The nanobody covers a stretch of beta sheet on a DRBM domain-containing protein from Euteleostomi, reaching onto a neighboring helix and a loop near the end of the chain. This surface offers hydrophobic side chains, polar groups and exposed backbone.

Target sequence: MNPISRLAQIQQAKKEKEPEYLLLSERGMPRRREFIMQVKVCGEVATGTGPNKKVAKRNAAEAMLLQLGYKASTCPQSPTEVITHYNPSLKYITPL

Starting nanobody: QVQLQESGGGLVQAGGSLRLSCTYSGQDSRAIGIGWFRQAPGKERETVATIYDAENGIQYADAVKGRFTISRDNAKDTVYLEMNSLKPEDTAVYYCASLSVYYHRVRPNNWGQGTQVTVSS

Predicted structure:
């Protein structure tokens, strides 16, 4: 099953909000476009890159599945990935 | 590498408005957007709003939705944060930062120096 469908099934089985996708970036030459997609699930975010929106979306979903370490985790189980005041061990922004 | 400079901070009465500017220069092919962040005394820095390269790539923190507007003027290499209906709780140093992807997550890459916003009762 492709990662997009798998992530949606996991959220449906947990009775959680469906995954939210956002296009972050589209750049490059017409033949060599790069798309970056973000997916948000239960306060977790992950990104994927691809030559079109569909591949970028699939790769974002795959990255989310790996990040969750899943099966069917309860929300809002996550490691701390927050932008704070200067702290070299915290490297990521708070998901919006 | 991108260099960023904030401006437009100051003292304002509750209910008032301010517009912050973030002027950026230099190059970072990995940067995909700009974010506004804030840090109140004794608190951790938090994300306020982000604007990404994609057309509809704008997000806001819940605490500022409907009051703050992020926008970009590419001709001026500037990102703005229009802050309306300001509250004392919005008092903080505001920073802009370039945003990049690392290991499937977005993180700030380069920071500005910050601009103080003080909202009095």

Numbering is sequential along each chain, not by an antibody scheme. All structures and outcomes here come from computation, and no affinity has been measured. Each mutant is built on and compared with the template, the best design so far.

What do Y103->P and R105->A do in CDR3, where Y103 grazes target Y92, and R105 lies against target V45 and Y92 and hydrogen-bonds to the V45 backbone?

Predicted affinity falls. P103 has no steady contact, A105 makes only a backbone hydrogen bond to target T47, and binder V106 loses its backbone bond with target I93. Either mutation could be responsible.

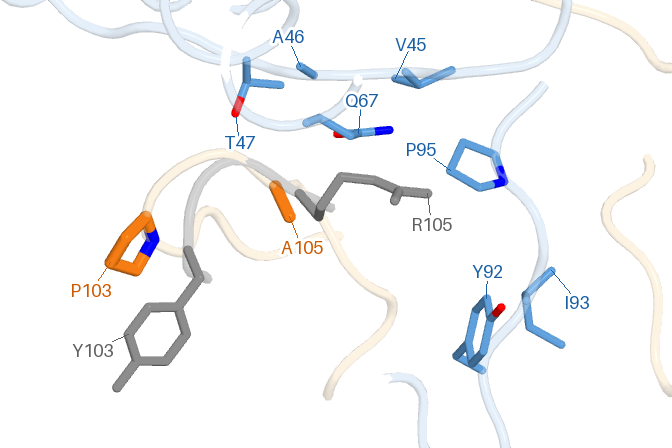
R105->A and Y103->P near target V45, T47 and Y92, with old side chains gray, new ones orange and target residues blue. Dashes in these pictures mark polar contacts in a single prediction; the description keeps to bonds found in a majority of the models.

What about H104->N, V106->F and P108->I? H104 hydrogen-bonds with target T47 and touches target A63, V106 pairs backbones with target I93, and P108 rests on target Y92 and I93.

The predicted loss is large. The nanobody cannot be placed reliably, perhaps because its holds on strand and loop are disturbed together.

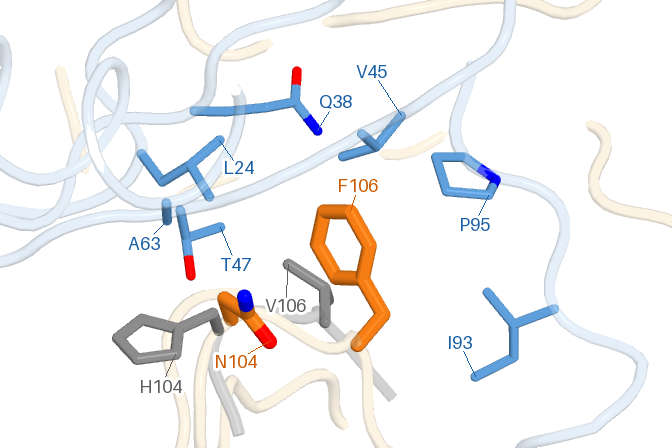
V106->F and H104->N near target T47, A63 and I93.

How does Y52->S fare, given that this CDR2 tyrosine leans on target L24?

It comes out behind in the prediction. S52 still touches L24 and adds a hydrogen bond to its backbone, which apparently cannot replace the ring's broad surface.

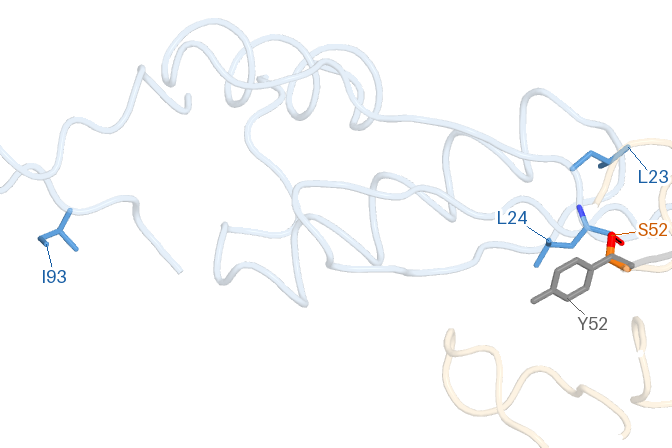
Y52->S beside target L23 and L24.

What happens with Y52->W, A54->G and P108->F? Y52 meets target L24, A54 lies along target L23 to S25 and pairs backbones with L24, and P108 contacts target Y92 and I93.

Predicted binding is greatly reduced, leaving no trustworthy pose. Larger rings may crowd the interface and glycine may loosen CDR2, but these effects cannot be separated.

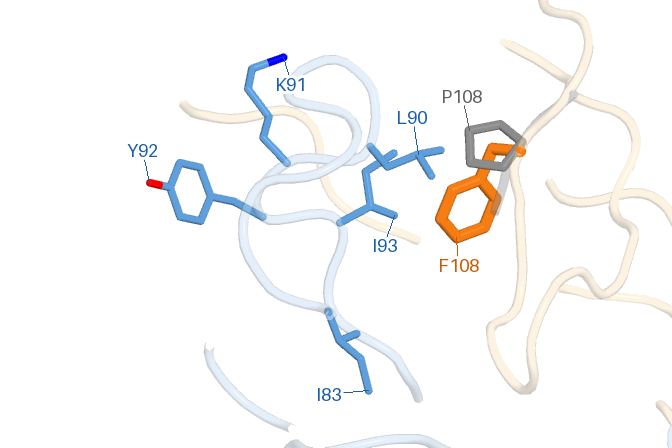
P108->F near target Y92 and I93.

What follows from Q59->L, where the CDR2 glutamine sits against target L22 and L96?

This mutation is predicted to strengthen binding and enters the template. L59 keeps both partners, and a nonpolar side chain probably suits those leucines better than an amide. Binder W111 also gains contact with target I93, although some CDR3 contacts lapse.

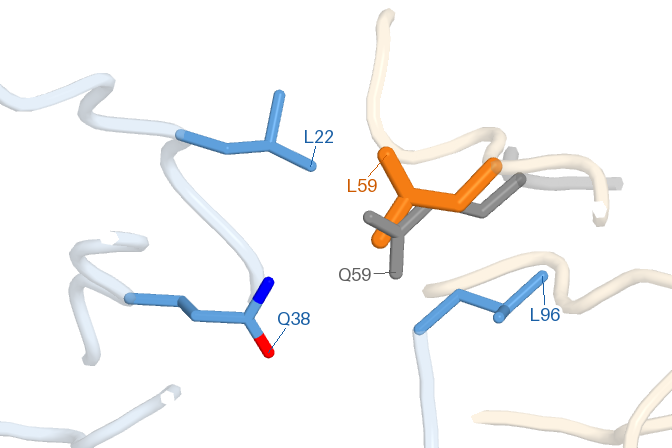
Q59->L with target L22, Q38 and L96.

Do R30->D, N56->M and R105->D matter? R30 only brushes target R27, N56 target L22, and R105 now target V45, T47 and Q67.

Predicted affinity falls sharply. The replacements make similarly faint contacts, which do not explain the loss. Exchanging two positive charges for negative ones might contribute.

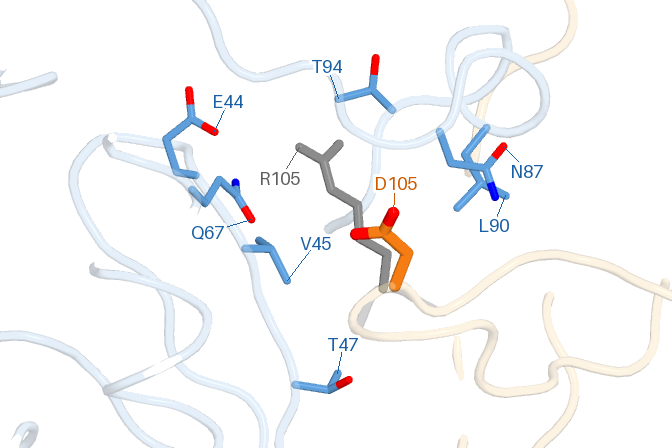
R105->D near target E44, V45 and T47.

What of L59->Q, S100->G and H104->G? L59 contacts target L22 and L96, S100 has no steady partner, and H104 engages target T47 and A63.

The mutant comes out far behind in the prediction. Q59 trades L96 for a hydrogen bond to target Q38. G104 keeps its backbone bonds to T47, but the ring's hydrogen bond and A63 contact disappear. Two glycines may also make CDR3 too flexible.

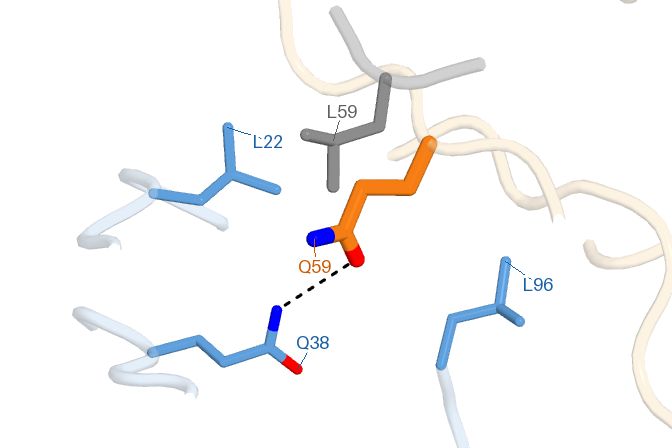
L59->Q with target L22, Q38 and L96.

How do A31->M and V101->N fare, when the A31 backbone hydrogen-bonds to target R27 and V101 touches target I36?

They bring a predicted gain, and both are kept. M31 preserves the backbone bond, while N101 retains I36 and hydrogen-bonds to target T47, as does the backbone of binder R105. These added bonds are a plausible cause, though neither mutation is tested alone.

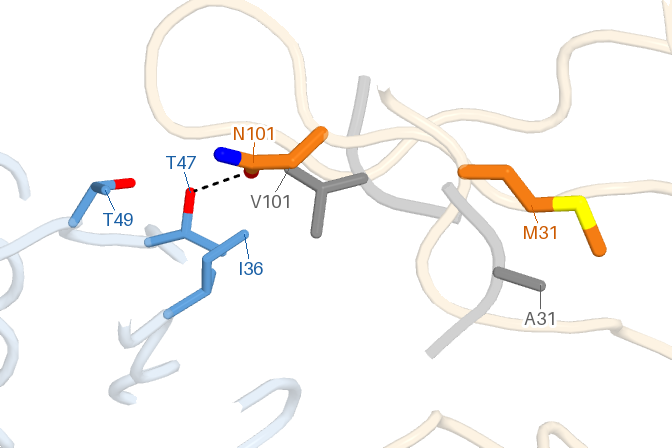
V101->N and A31->M with target I36, T47 and T49.

What comes of D53->R, G57->Q and N101->A? D53 pairs backbones with target L24 and touches target S25, G57 skims target L22 and L23, and N101 engages target I36 and T47.

Predicted binding is much reduced, and the binding position becomes uncertain. Arginine may be repelled by nearby target R27, and alanine cannot make asparagine's side-chain hydrogen bond.

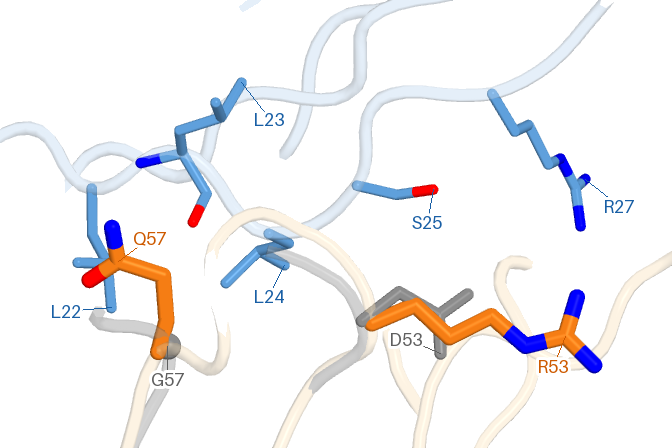
D53->R and G57->Q laid onto the template's pose near target L22, L24 and R27.

And D53->F with Y103->F, where D53 adjoins target L24 and S25 and Y103 now has no steady contact?

The pair is predicted to weaken binding. F53 merely grazes L24, without the backbone bond, and F103 remains unengaged. A bulky ring at position 53 may pull CDR2 off the strand.

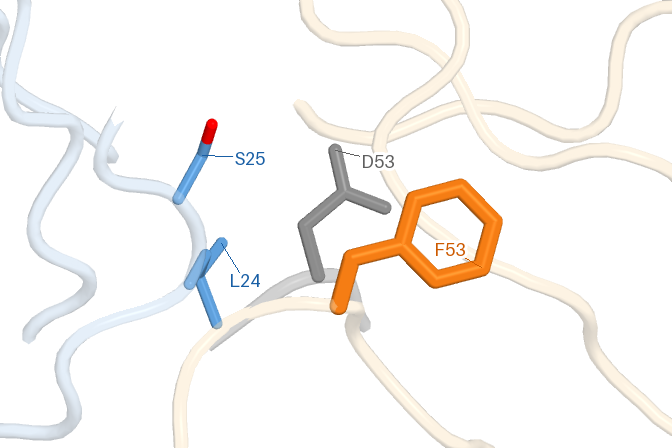
D53->F beside target L24 and S25.

What does D53->N do alone, at that same contact with target L24 and S25?

Predicted binding is essentially unchanged, and the template keeps aspartate. N53 preserves both interactions, suggesting that size and backbone geometry matter more here than negative charge.

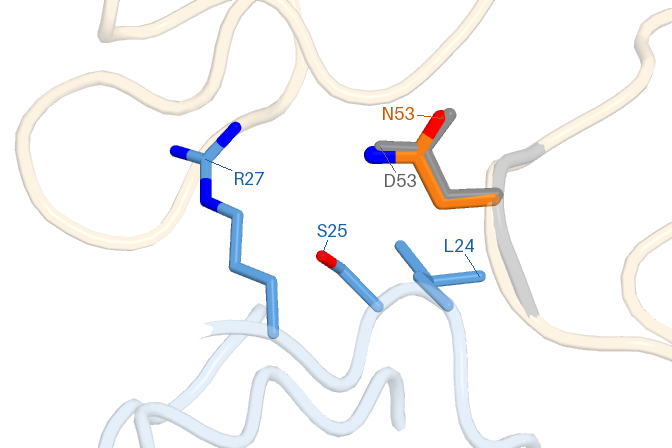
D53->N near target L24, S25 and R27.

What if Y52->S accompanies R105->F, when Y52 rests on target L24 and the R105 backbone hydrogen-bonds to target T47?

A large predicted loss follows, with no dependable pose. Y52->S was already unfavorable in an earlier template, and phenylalanine may add to the cost.

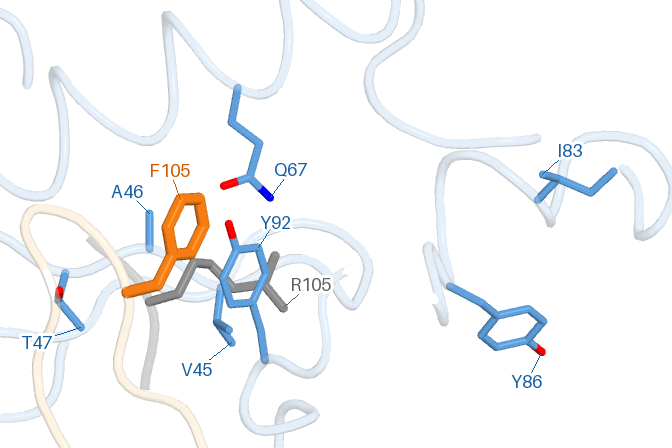
R105->F near target V45, T47 and Y92.

What is the effect of R30->S, G57->A and Y103->D? R30 lightly touches target R27, G57 skims target L22 and L23, and Y103 lacks a steady partner.

Predicted affinity rises, and all three join the template. A57 now brushes target L24 too, while S30 and D103 make no lasting contact. The contacts offer no clear explanation, though alanine might steady CDR2.

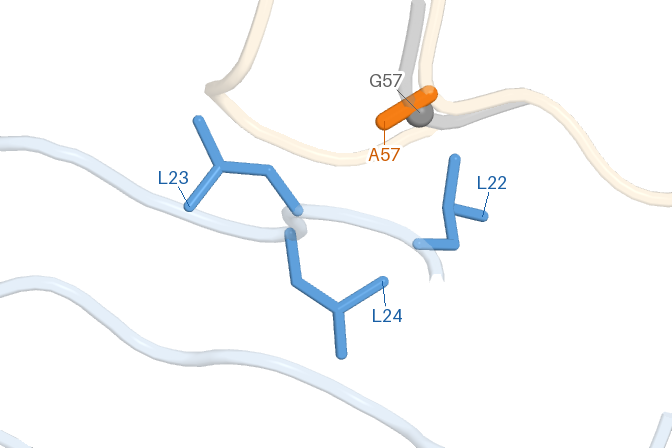
G57->A beside target L22, L23 and L24.

Where do I32->H, D53->Y and P108->E lead? I32 contacts target S25 and I36, D53 engages target L24 and S25 and currently forms a salt bridge with target R27, and P108 grazes target I93.

Predicted affinity falls steeply, and no convincing complex emerges. Tyrosine may be too bulky, and the other replacements bring polar groups toward hydrophobic surface.

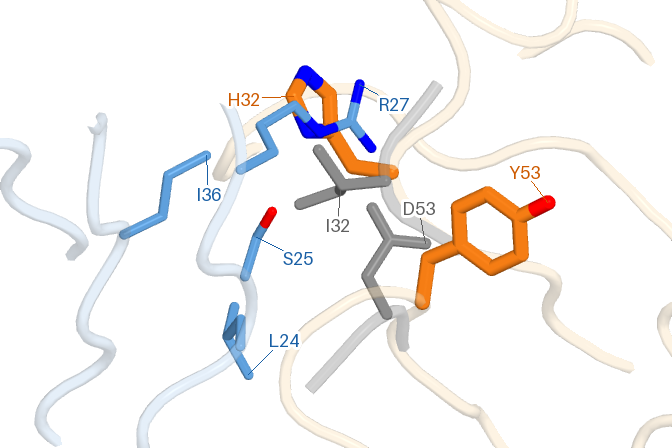
I32->H and D53->Y laid onto the template's pose near target L24, S25, R27 and I36.

How about D53->E, L59->Q and N101->V? D53 meets target L24, S25 and R27, L59 target L22 and L96, and N101 target I36 and T47.

This mutant comes out behind in the prediction. E53 keeps its contacts and adds a hydrogen bond to S25. However, Q59 again exchanges L96 for target Q38 and V101 loses the T47 bond, so the two reversions seem the likelier cause.

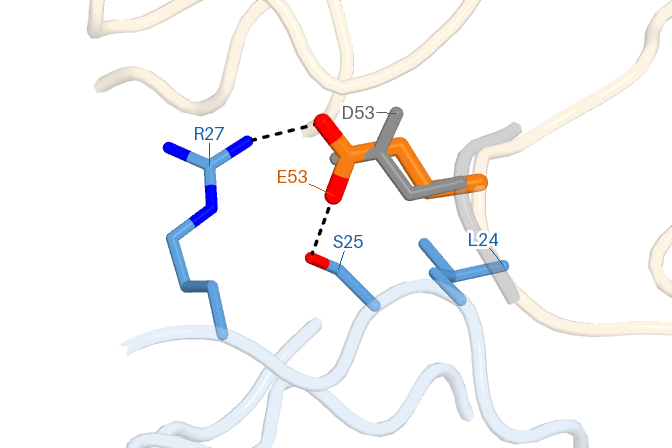
D53->E near target L24, S25 and R27.

What results from A54->G, L59->E and R105->V? A54 nestles against target L23 and L24, L59 touches target L22 and L96, and the R105 backbone bonds to target T47.

Predicted binding is reduced. G54 keeps only its backbone pairing with L24, and V105 scarcely reaches T47. E59 gains a hydrogen bond to target Q38 and a salt bridge with target K40 but leaves L96. The new polar links apparently do not offset the lost contacts.

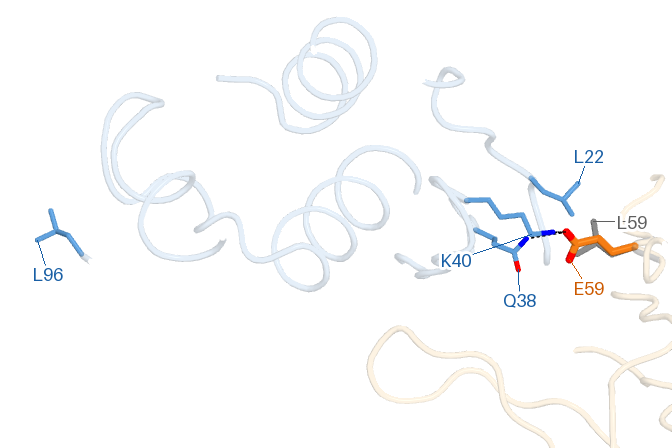
L59->E with target L22, Q38, K40 and L96.

The best design carries R30->S, A31->M, G57->A, Q59->L, V101->N and Y103->D. Its modelled interface is confident, and its predicted binding is greatly improved over the start.

Final nanobody: QVQLQESGGGLVQAGGSLRLSCTYSGQDSSMIGIGWFRQAPGKERETVATIYDAENAILYADAVKGRFTISRDNAKDTVYLEMNSLKPEDTAVYYCASLSNYDHRVRPNNWGQGTQVTVSS

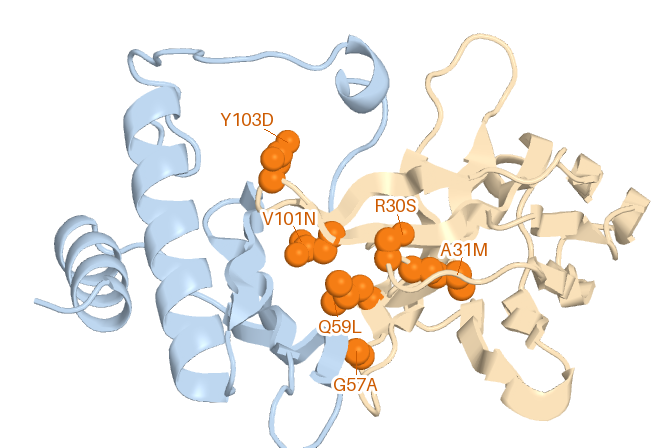
The final complex, with the target pale blue, the binder pale orange and side chains that differ from the start as orange spheres.

What does this target want from a binder?

The predictions favor backbone pairing at two sites: binder positions 53 and 54 with target L24, and binder H104 with target T47. In CDR2 they favor tyrosine at 52, a compact aspartate or asparagine at 53, alanine at 54 and, most clearly, leucine at 59 against target L22 and L96. In CDR3 they favor asparagine at 101 and histidine at 104, both hydrogen-bonding to target T47, though that evidence comes from combined mutations. CDR1 backbone bonds to target R27, binder I32 against target I36, and the rings of binder F37 and W111 against target I93 round out the interface.

The predictions disfavor serine at 52 and, in combinations, bulky residues at 53, polar ones at 59, glycine at 54 or 104, and replacement of binder R105 or P108. An extra hydrogen bond or salt bridge seems a poor trade for hydrophobic contact with the target's leucines.